The starting design is a 115-residue nanobody that sits against a mostly helical patch of its target, a stress-response A/B barrel domain-containing protein from Ustilaginomycotina. All structures and binding outcomes here are computed, and none has been measured.

Target: MTITHIVSFRYANSVSEAERNKYFDELLALKHTCLRDGKPYIRALVGGCANTSPEGAGKGFDHTFVVTFASADDVKHYLETDDVHMEFASRVKPLLADAFIYDFETVEA

Starting nanobody: QLQLVESGGGLVQAGGSMRLSCAASRNIRYYELGWHRQAPGKQRELVAKILNTVINYADSVKGRFTISRDNTKNTVYLQMNSLKVEDTAVYYCAAIIGFSPDAYWGQGTQVTVSS

Computed backbone of the complex, before any changes:
Amino acid sequence: MTITHIVSFRYANSVSEAERNKYFDELLALKHTCLRDGKPYIRALVGGCANTSPEGAGKGFDHTFVVTFASADDVKHYLETDDVHMEFASRVKPLLADAFIYDFETVEA
Amino acid sequence: QLQLVESGGGLVQAGGSMRLSCAASRNIRYYELGWHRQAPGKQRELVAKILNTVINYADSVKGRFTISRDNTKNTVYLQMNSLKVEDTAVYYCAAIIGFSPDAYWGQGTQVTVSS
Repeated sequence: MTITHIVSFRYANSVSEAERNKYFDELLALKHTCLRDGKPYIRALVGGCANTSPEGAGKGFDHTFVVTFASADDVKHYLETDDVHMEFASRVKPLLADAFIYDFETVEA
Repeated sequence: QLQLVESGGGLVQAGGSMRLSCAASRNIRYYELGWHRQAPGKQRELVAKILNTVINYADSVKGRFTISRDNTKNTVYLQMNSLKVEDTAVYYCAAIIGFSPDAYWGQGTQVTVSS
């Protein structure tokens, strides 16, 4: 079962734009640096730096990422076992004023 | 599942010092770790937390308490100095991974500060 993992960050006001962009680039790089049994396992990872919605209802989040995993087991590895991801998360979390995280089994049209 | 076990509590005179330990059953390197306390009839309150290099203390304990950890021993510590009667409470160790809404909790250890 393919899983879609949505993550949005709102940074504390004290975090500079340059620092925010550094973490944006690092999160995108996880697609290639996160490994399971020595191999990349993240199926897709895209991100955006700004809400371009004409409706504007982005709730103040700065960055959003959409991550695709092949299985719930890979999500569990990412969250609980993958040292590369866990190290990244430990550096970013203290810089956030808020986060939104929403996972679902992917259904395609 | 992550298990947390506190130790080091007991009776101490006001003005004294005490060190609490919390042993984890697995690697806690990237967990957000914290100490909370609950006095009788009060709500549980944050005392100190640490994630990566970022440390936060409750105002009531700043300058007196120090949180630290030893990742090689999977242990988090709370050094409590200049203890006051008001510090009397059950102290709980807590751990959170990533953005999980739920913490793992220890069983608590009683700290009693006598005048």

Numbering is sequential along each chain, not an antibody scheme. In the binder's CDR1 loop, Y30 lies against a target helix and E32 pairs with target K93. In CDR2, L51 and V54 rest on target P94. In CDR3, I97 touches target M86, G98 hydrogen-bonds to target K93, and F99 reaches the target's strands. Each variant is compared with the reference, the best design so far.

Problem: The edit is L to I at position 51, where leucine touches target S90, K93 and P94. Would the binder hold on any differently?

Solution: Yes, it is predicted to bind more strongly, and this becomes the reference. Isoleucine touches the same residues, so its different branching may simply fit better.

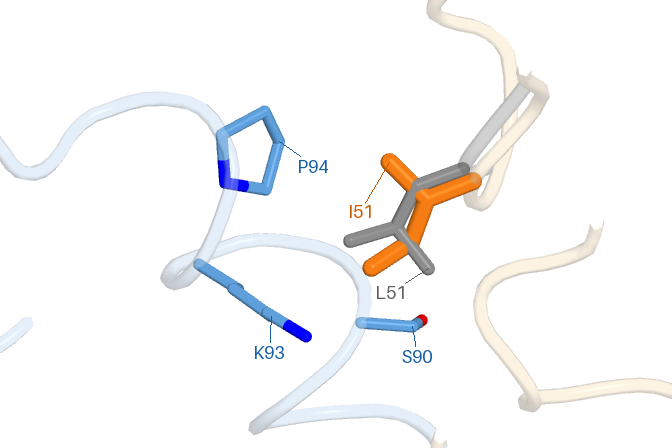
L to I at position 51, with the old side chain gray, the new one orange, and target S90, K93 and P94 blue. Each close-up shows one of several predicted models, with close polar atoms joined by dashes; some don't hold up in repeat predictions, and the text doesn't count them.

Problem: Binder Y30 lies across target D83, M86, E87 and S90. Should Y to K at position 30 bind worse than the reference?

Solution: Yes, far worse by prediction, and the edit is dropped. No reliable pose emerges. Despite the nearby acidic residues, lysine probably cannot replace the ring's broad surface.

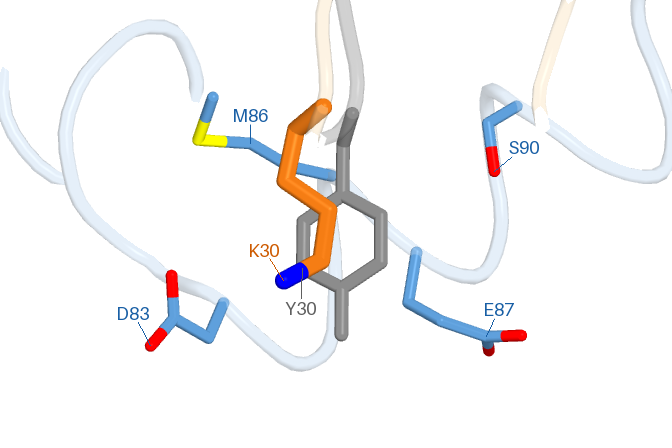
Y to K at position 30, with target D83, M86, E87 and S90.

Problem: Binder G98 makes a backbone hydrogen bond to target K93. Is G to W at position 98 a good or bad idea for binding?

Solution: Bad: predicted binding drops sharply, and glycine stays. Tryptophan meets target A89, V92, K93 and L96, but the hydrogen bond disappears. Binder Y30, Y31, I97 and F99 all change contacts, suggesting that the bulk shifts the interface.

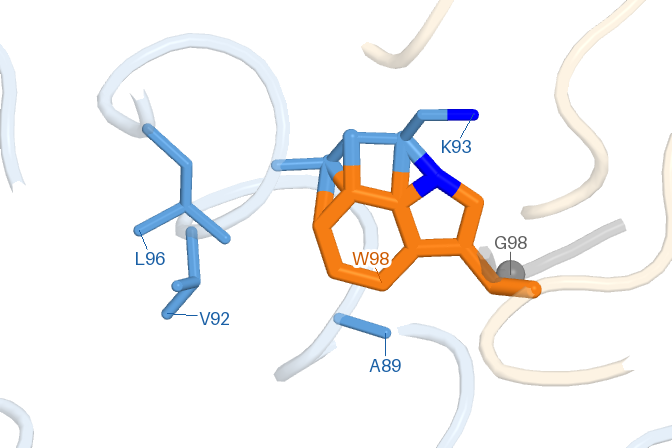
G to W at position 98, with target A89, V92, K93 and L96.

Problem: Binder Y104, in CDR3, has no consistent target contact. Is Y to H at position 104 likely to reinforce the interaction?

Solution: No, predicted binding is about the same, and the reference stands. Histidine makes no lasting contact either, which probably explains the indifference.

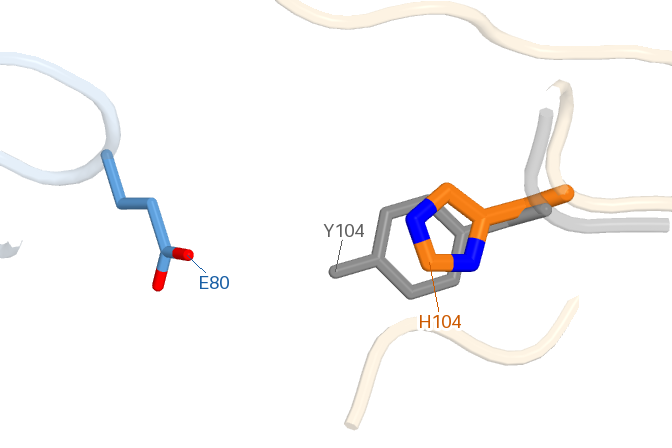
Y to H at position 104, with target E80.

Problem: Binder I51 sits against target S90, K93 and P94. Will I to W at position 51 let the binder engage more strongly?

Solution: No, modelled binding is far weaker, so isoleucine stays. The variant cannot be placed with confidence; tryptophan is plausibly too large for this spot.

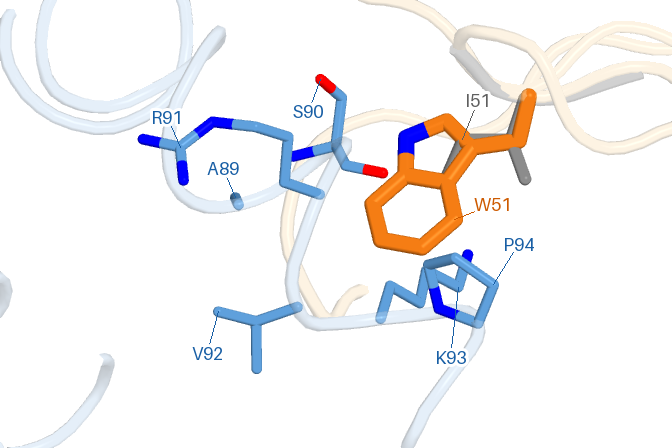
I to W at position 51, overlaid on the reference pose beside target A89 through P94.

Problem: Binder I97 leans on target M86. Would I to R at position 97 make any difference to binding?

Solution: Yes, predicted binding strengthens, giving a new reference. Arginine lies against target E80. Its long, positive side chain may suit that acidic neighbor, although no salt bridge appears.

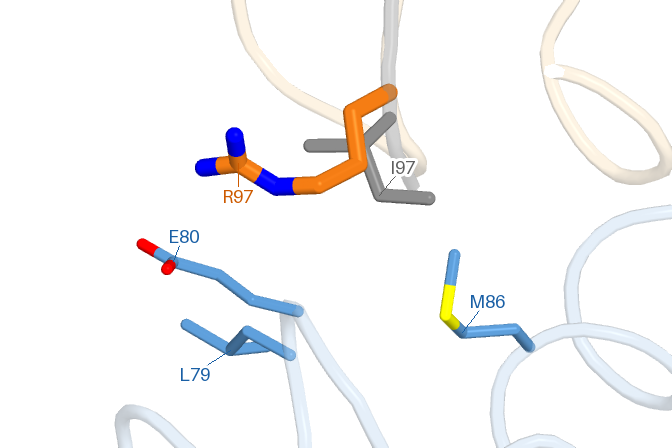
I to R at position 97, with target L79, E80 and M86.

Problem: This variant combines I to N at position 51 with F to I at position 99. Binder I51 touches target S90, K93 and P94, while binder F99 touches target F9, K93, L96, A99 and I101. Should it bind worse?

Solution: Yes, it is expected to bind much worse, and neither edit is kept. There is no trustworthy pose. Both edits could cost hydrophobic packing, but their effects cannot be separated.

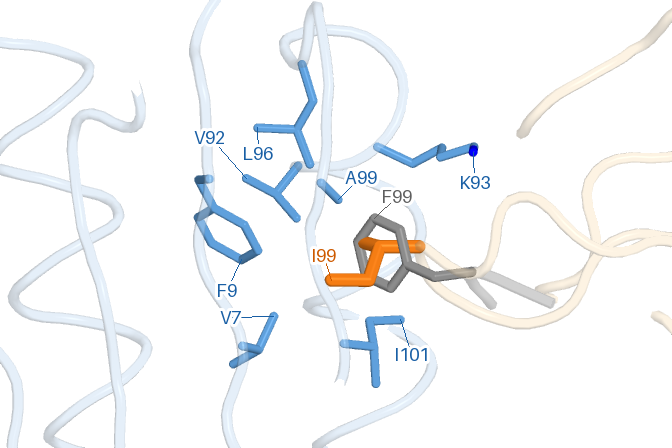
F to I at position 99, with target residues including F9, K93, L96, A99 and I101.

Problem: Binder E32 forms a salt bridge with target K93. E to W at position 32: good idea or bad?

Solution: Bad, with a steep fall in predicted binding and no dependable pose, so glutamate stays. Tryptophan removes the charge and adds bulk, and either could be responsible.

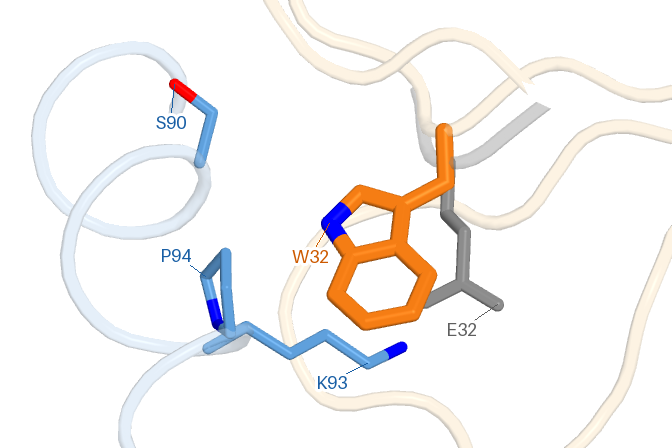
E to W at position 32, with target S90, K93 and P94.

Problem: Binder R97 rests on target E80. Is R to K at position 97 likely to reinforce the interaction?

Solution: No, it is predicted to undermine it, and arginine stays. Lysine only grazes target L79 and E80. Positive charge alone seems insufficient; arginine's reach and flat guanidinium tip may matter.

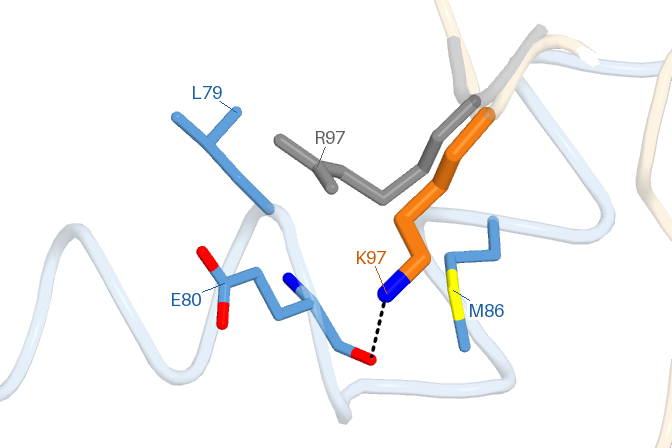
R to K at position 97, with target L79, E80 and M86.

Problem: Binder N52, in CDR2, touches and hydrogen-bonds to target S90, and binder G98 has its backbone bond to target K93. Will N to K at position 52 plus G to N at position 98 tighten the grip?

Solution: No, the computed grip is far weaker, and both are dropped. Yet binder K52 forms a salt bridge with target E87. Binder N98 keeps the backbone bond, adds a hydrogen bond to the backbone of target L79 and, along with binder F99, touches target A89. These contacts do not explain the loss.

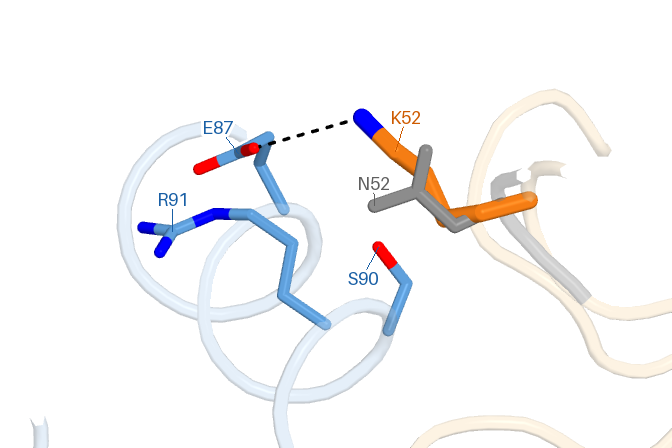
N to K at position 52, with target E87, S90 and R91.

Problem: R to E at position 97 reverses the charge lying against target E80. Would binding differ from the reference?

Solution: Yes, it is predicted to be weaker, so arginine remains. Glutamate just brushes target L79 and E80, and binder F99 loses target F9. Repulsion may contribute, but lysine also falls short, so shape probably counts too.

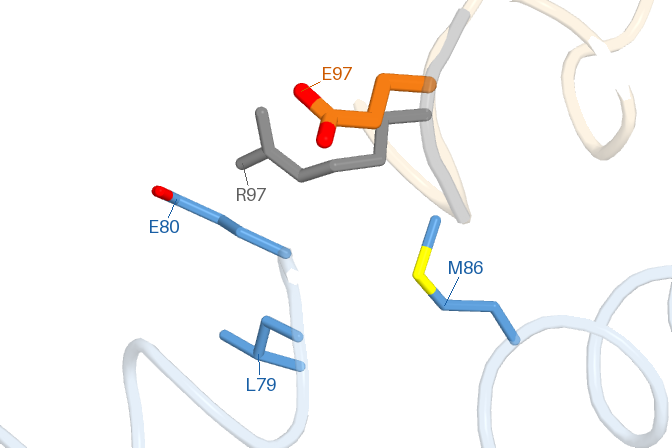
R to E at position 97, with target L79, E80 and M86.

Problem: Binder R29, in CDR1, has no stable target contact, while binder N52 hydrogen-bonds to target S90. Should R to E at position 29 with N to S at position 52 bind worse?

Solution: No, it is expected to bind better, and both edits enter the reference. Binder E29 makes no stable contact either. Binder S52 touches target S90 and R91 without the hydrogen bond, and binder Y30 loses target S90. Serine's compactness or the shift in overall charge might help, but neither edit is tested alone.

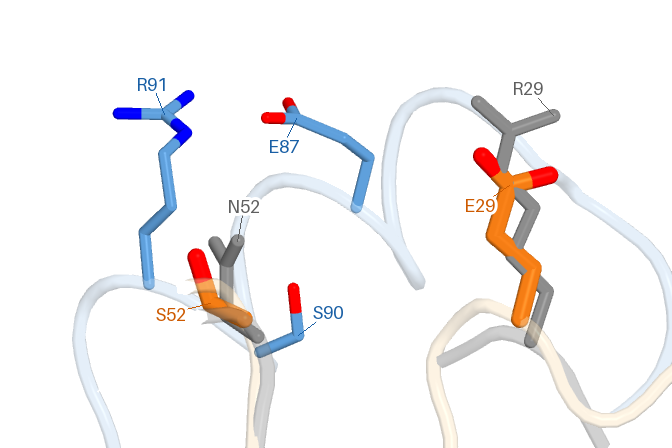
N to S at position 52 and R to E at position 29, with target E87, S90 and R91.

Problem: Binder Y30 now covers target D83, M86 and E87. Is Y to L at position 30 a good or bad move?

Solution: Bad: predicted affinity falls a long way, and tyrosine stays. Leucine keeps target M86 and E87 but misses D83, and binder S52 loses target R91. Together with the lysine result, this suggests a need for the broad aromatic side chain.

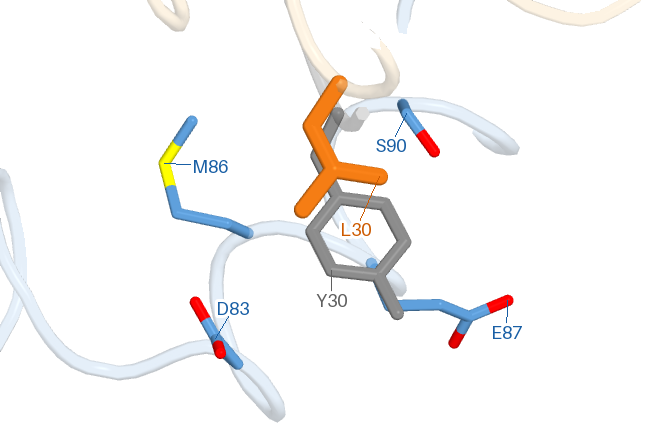
Y to L at position 30, with target D83, M86, E87 and S90.

Problem: I to Q at position 51 puts a polar group where isoleucine meets target S90, K93 and P94. Is that likely to reinforce the interaction?

Solution: No, the modelled interaction weakens, and the reference holds. Glutamine touches the same residues, while target S90 gains binder Y30 and loses binder S52. An amide is probably a poorer partner for proline's ring and lysine's hydrocarbon stem.

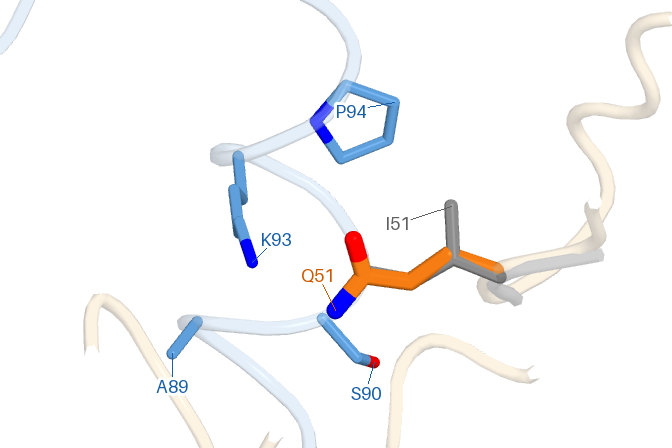
I to Q at position 51, with target A89, S90, K93 and P94.

Problem: I to V at position 51 takes one carbon from the side chain touching target S90, K93 and P94. Will the binder engage more strongly?

Solution: No, less strongly by prediction, so isoleucine remains. Valine keeps target S90 and P94 but appears too short to reach K93.

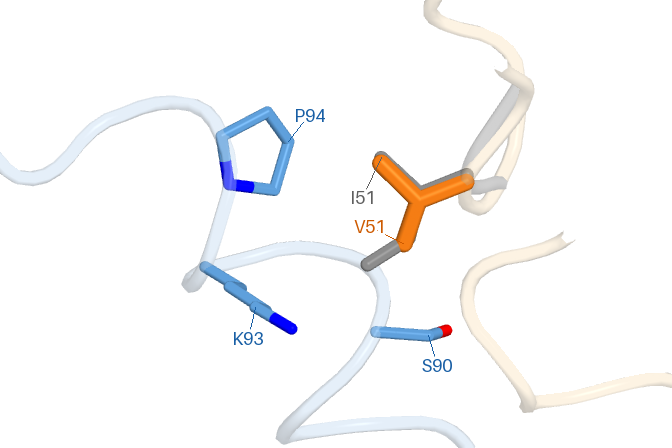
I to V at position 51, with target S90, K93 and P94.

Problem: Binder I51 contacts target S90, K93 and P94, and binder G98 hydrogen-bonds to that same K93. Would I to Q at position 51 with G to Q at position 98 change binding?

Solution: Yes, predicted binding is far weaker, with no convincing pose, and neither edit is kept. Glutamine at 51 costs less alone, so replacing glycine probably adds damage, perhaps by crowding or stiffening the loop.

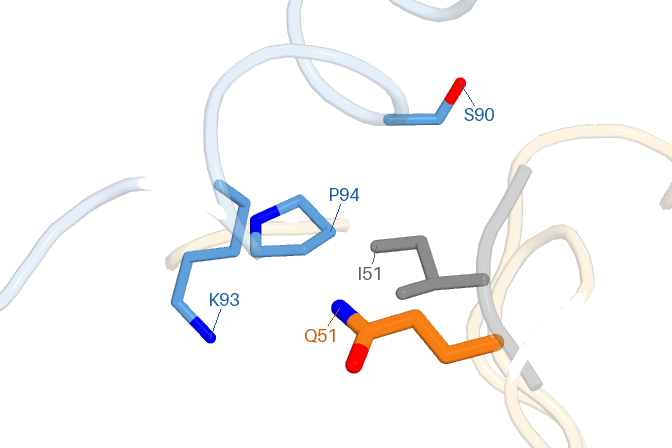
I to Q at position 51, with target S90, K93 and P94.

The best design carries R to E at position 29, L to I at position 51, N to S at position 52 and I to R at position 97. It is predicted to bind far better than the start. In its confidently modelled interface, binder R97 touches target E80 and M86 and hydrogen-bonds to the backbone of target L79, while binder Y31 also meets target M86.

Final nanobody: QLQLVESGGGLVQAGGSMRLSCAASRNIEYYELGWHRQAPGKQRELVAKIISTVINYADSVKGRFTISRDNTKNTVYLQMNSLKVEDTAVYYCAAIRGFSPDAYWGQGTQVTVSS

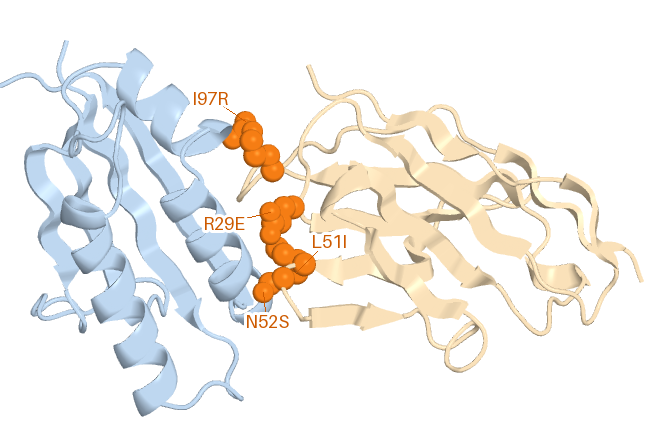
The final complex, with the target pale blue, the binder pale orange, and side chains that differ from the start as orange spheres.

The predictions favor a binder that surrounds target K93, with an acidic side chain at binder position 32, a medium-sized hydrophobic one at 51, and glycine at 98. Phenylalanine at 99 extends this patch toward the target's strands, though it is never edited alone. Along the target's helices, they favor tyrosine at binder position 30 and arginine at 97. Serine at 52 and glutamate at 29 are supported only as a pair, and histidine at 104 changes little.

The predictions argue against tryptophan at binder positions 32, 51 or 98, against trading isoleucine at 51 for something smaller or more polar, and against removing the ring at 30. Nor do they reward charge matching by itself: beside this target's acidic residues, lysine replaces neither the binder's Y30 nor its R97, so side-chain shape appears to matter as well.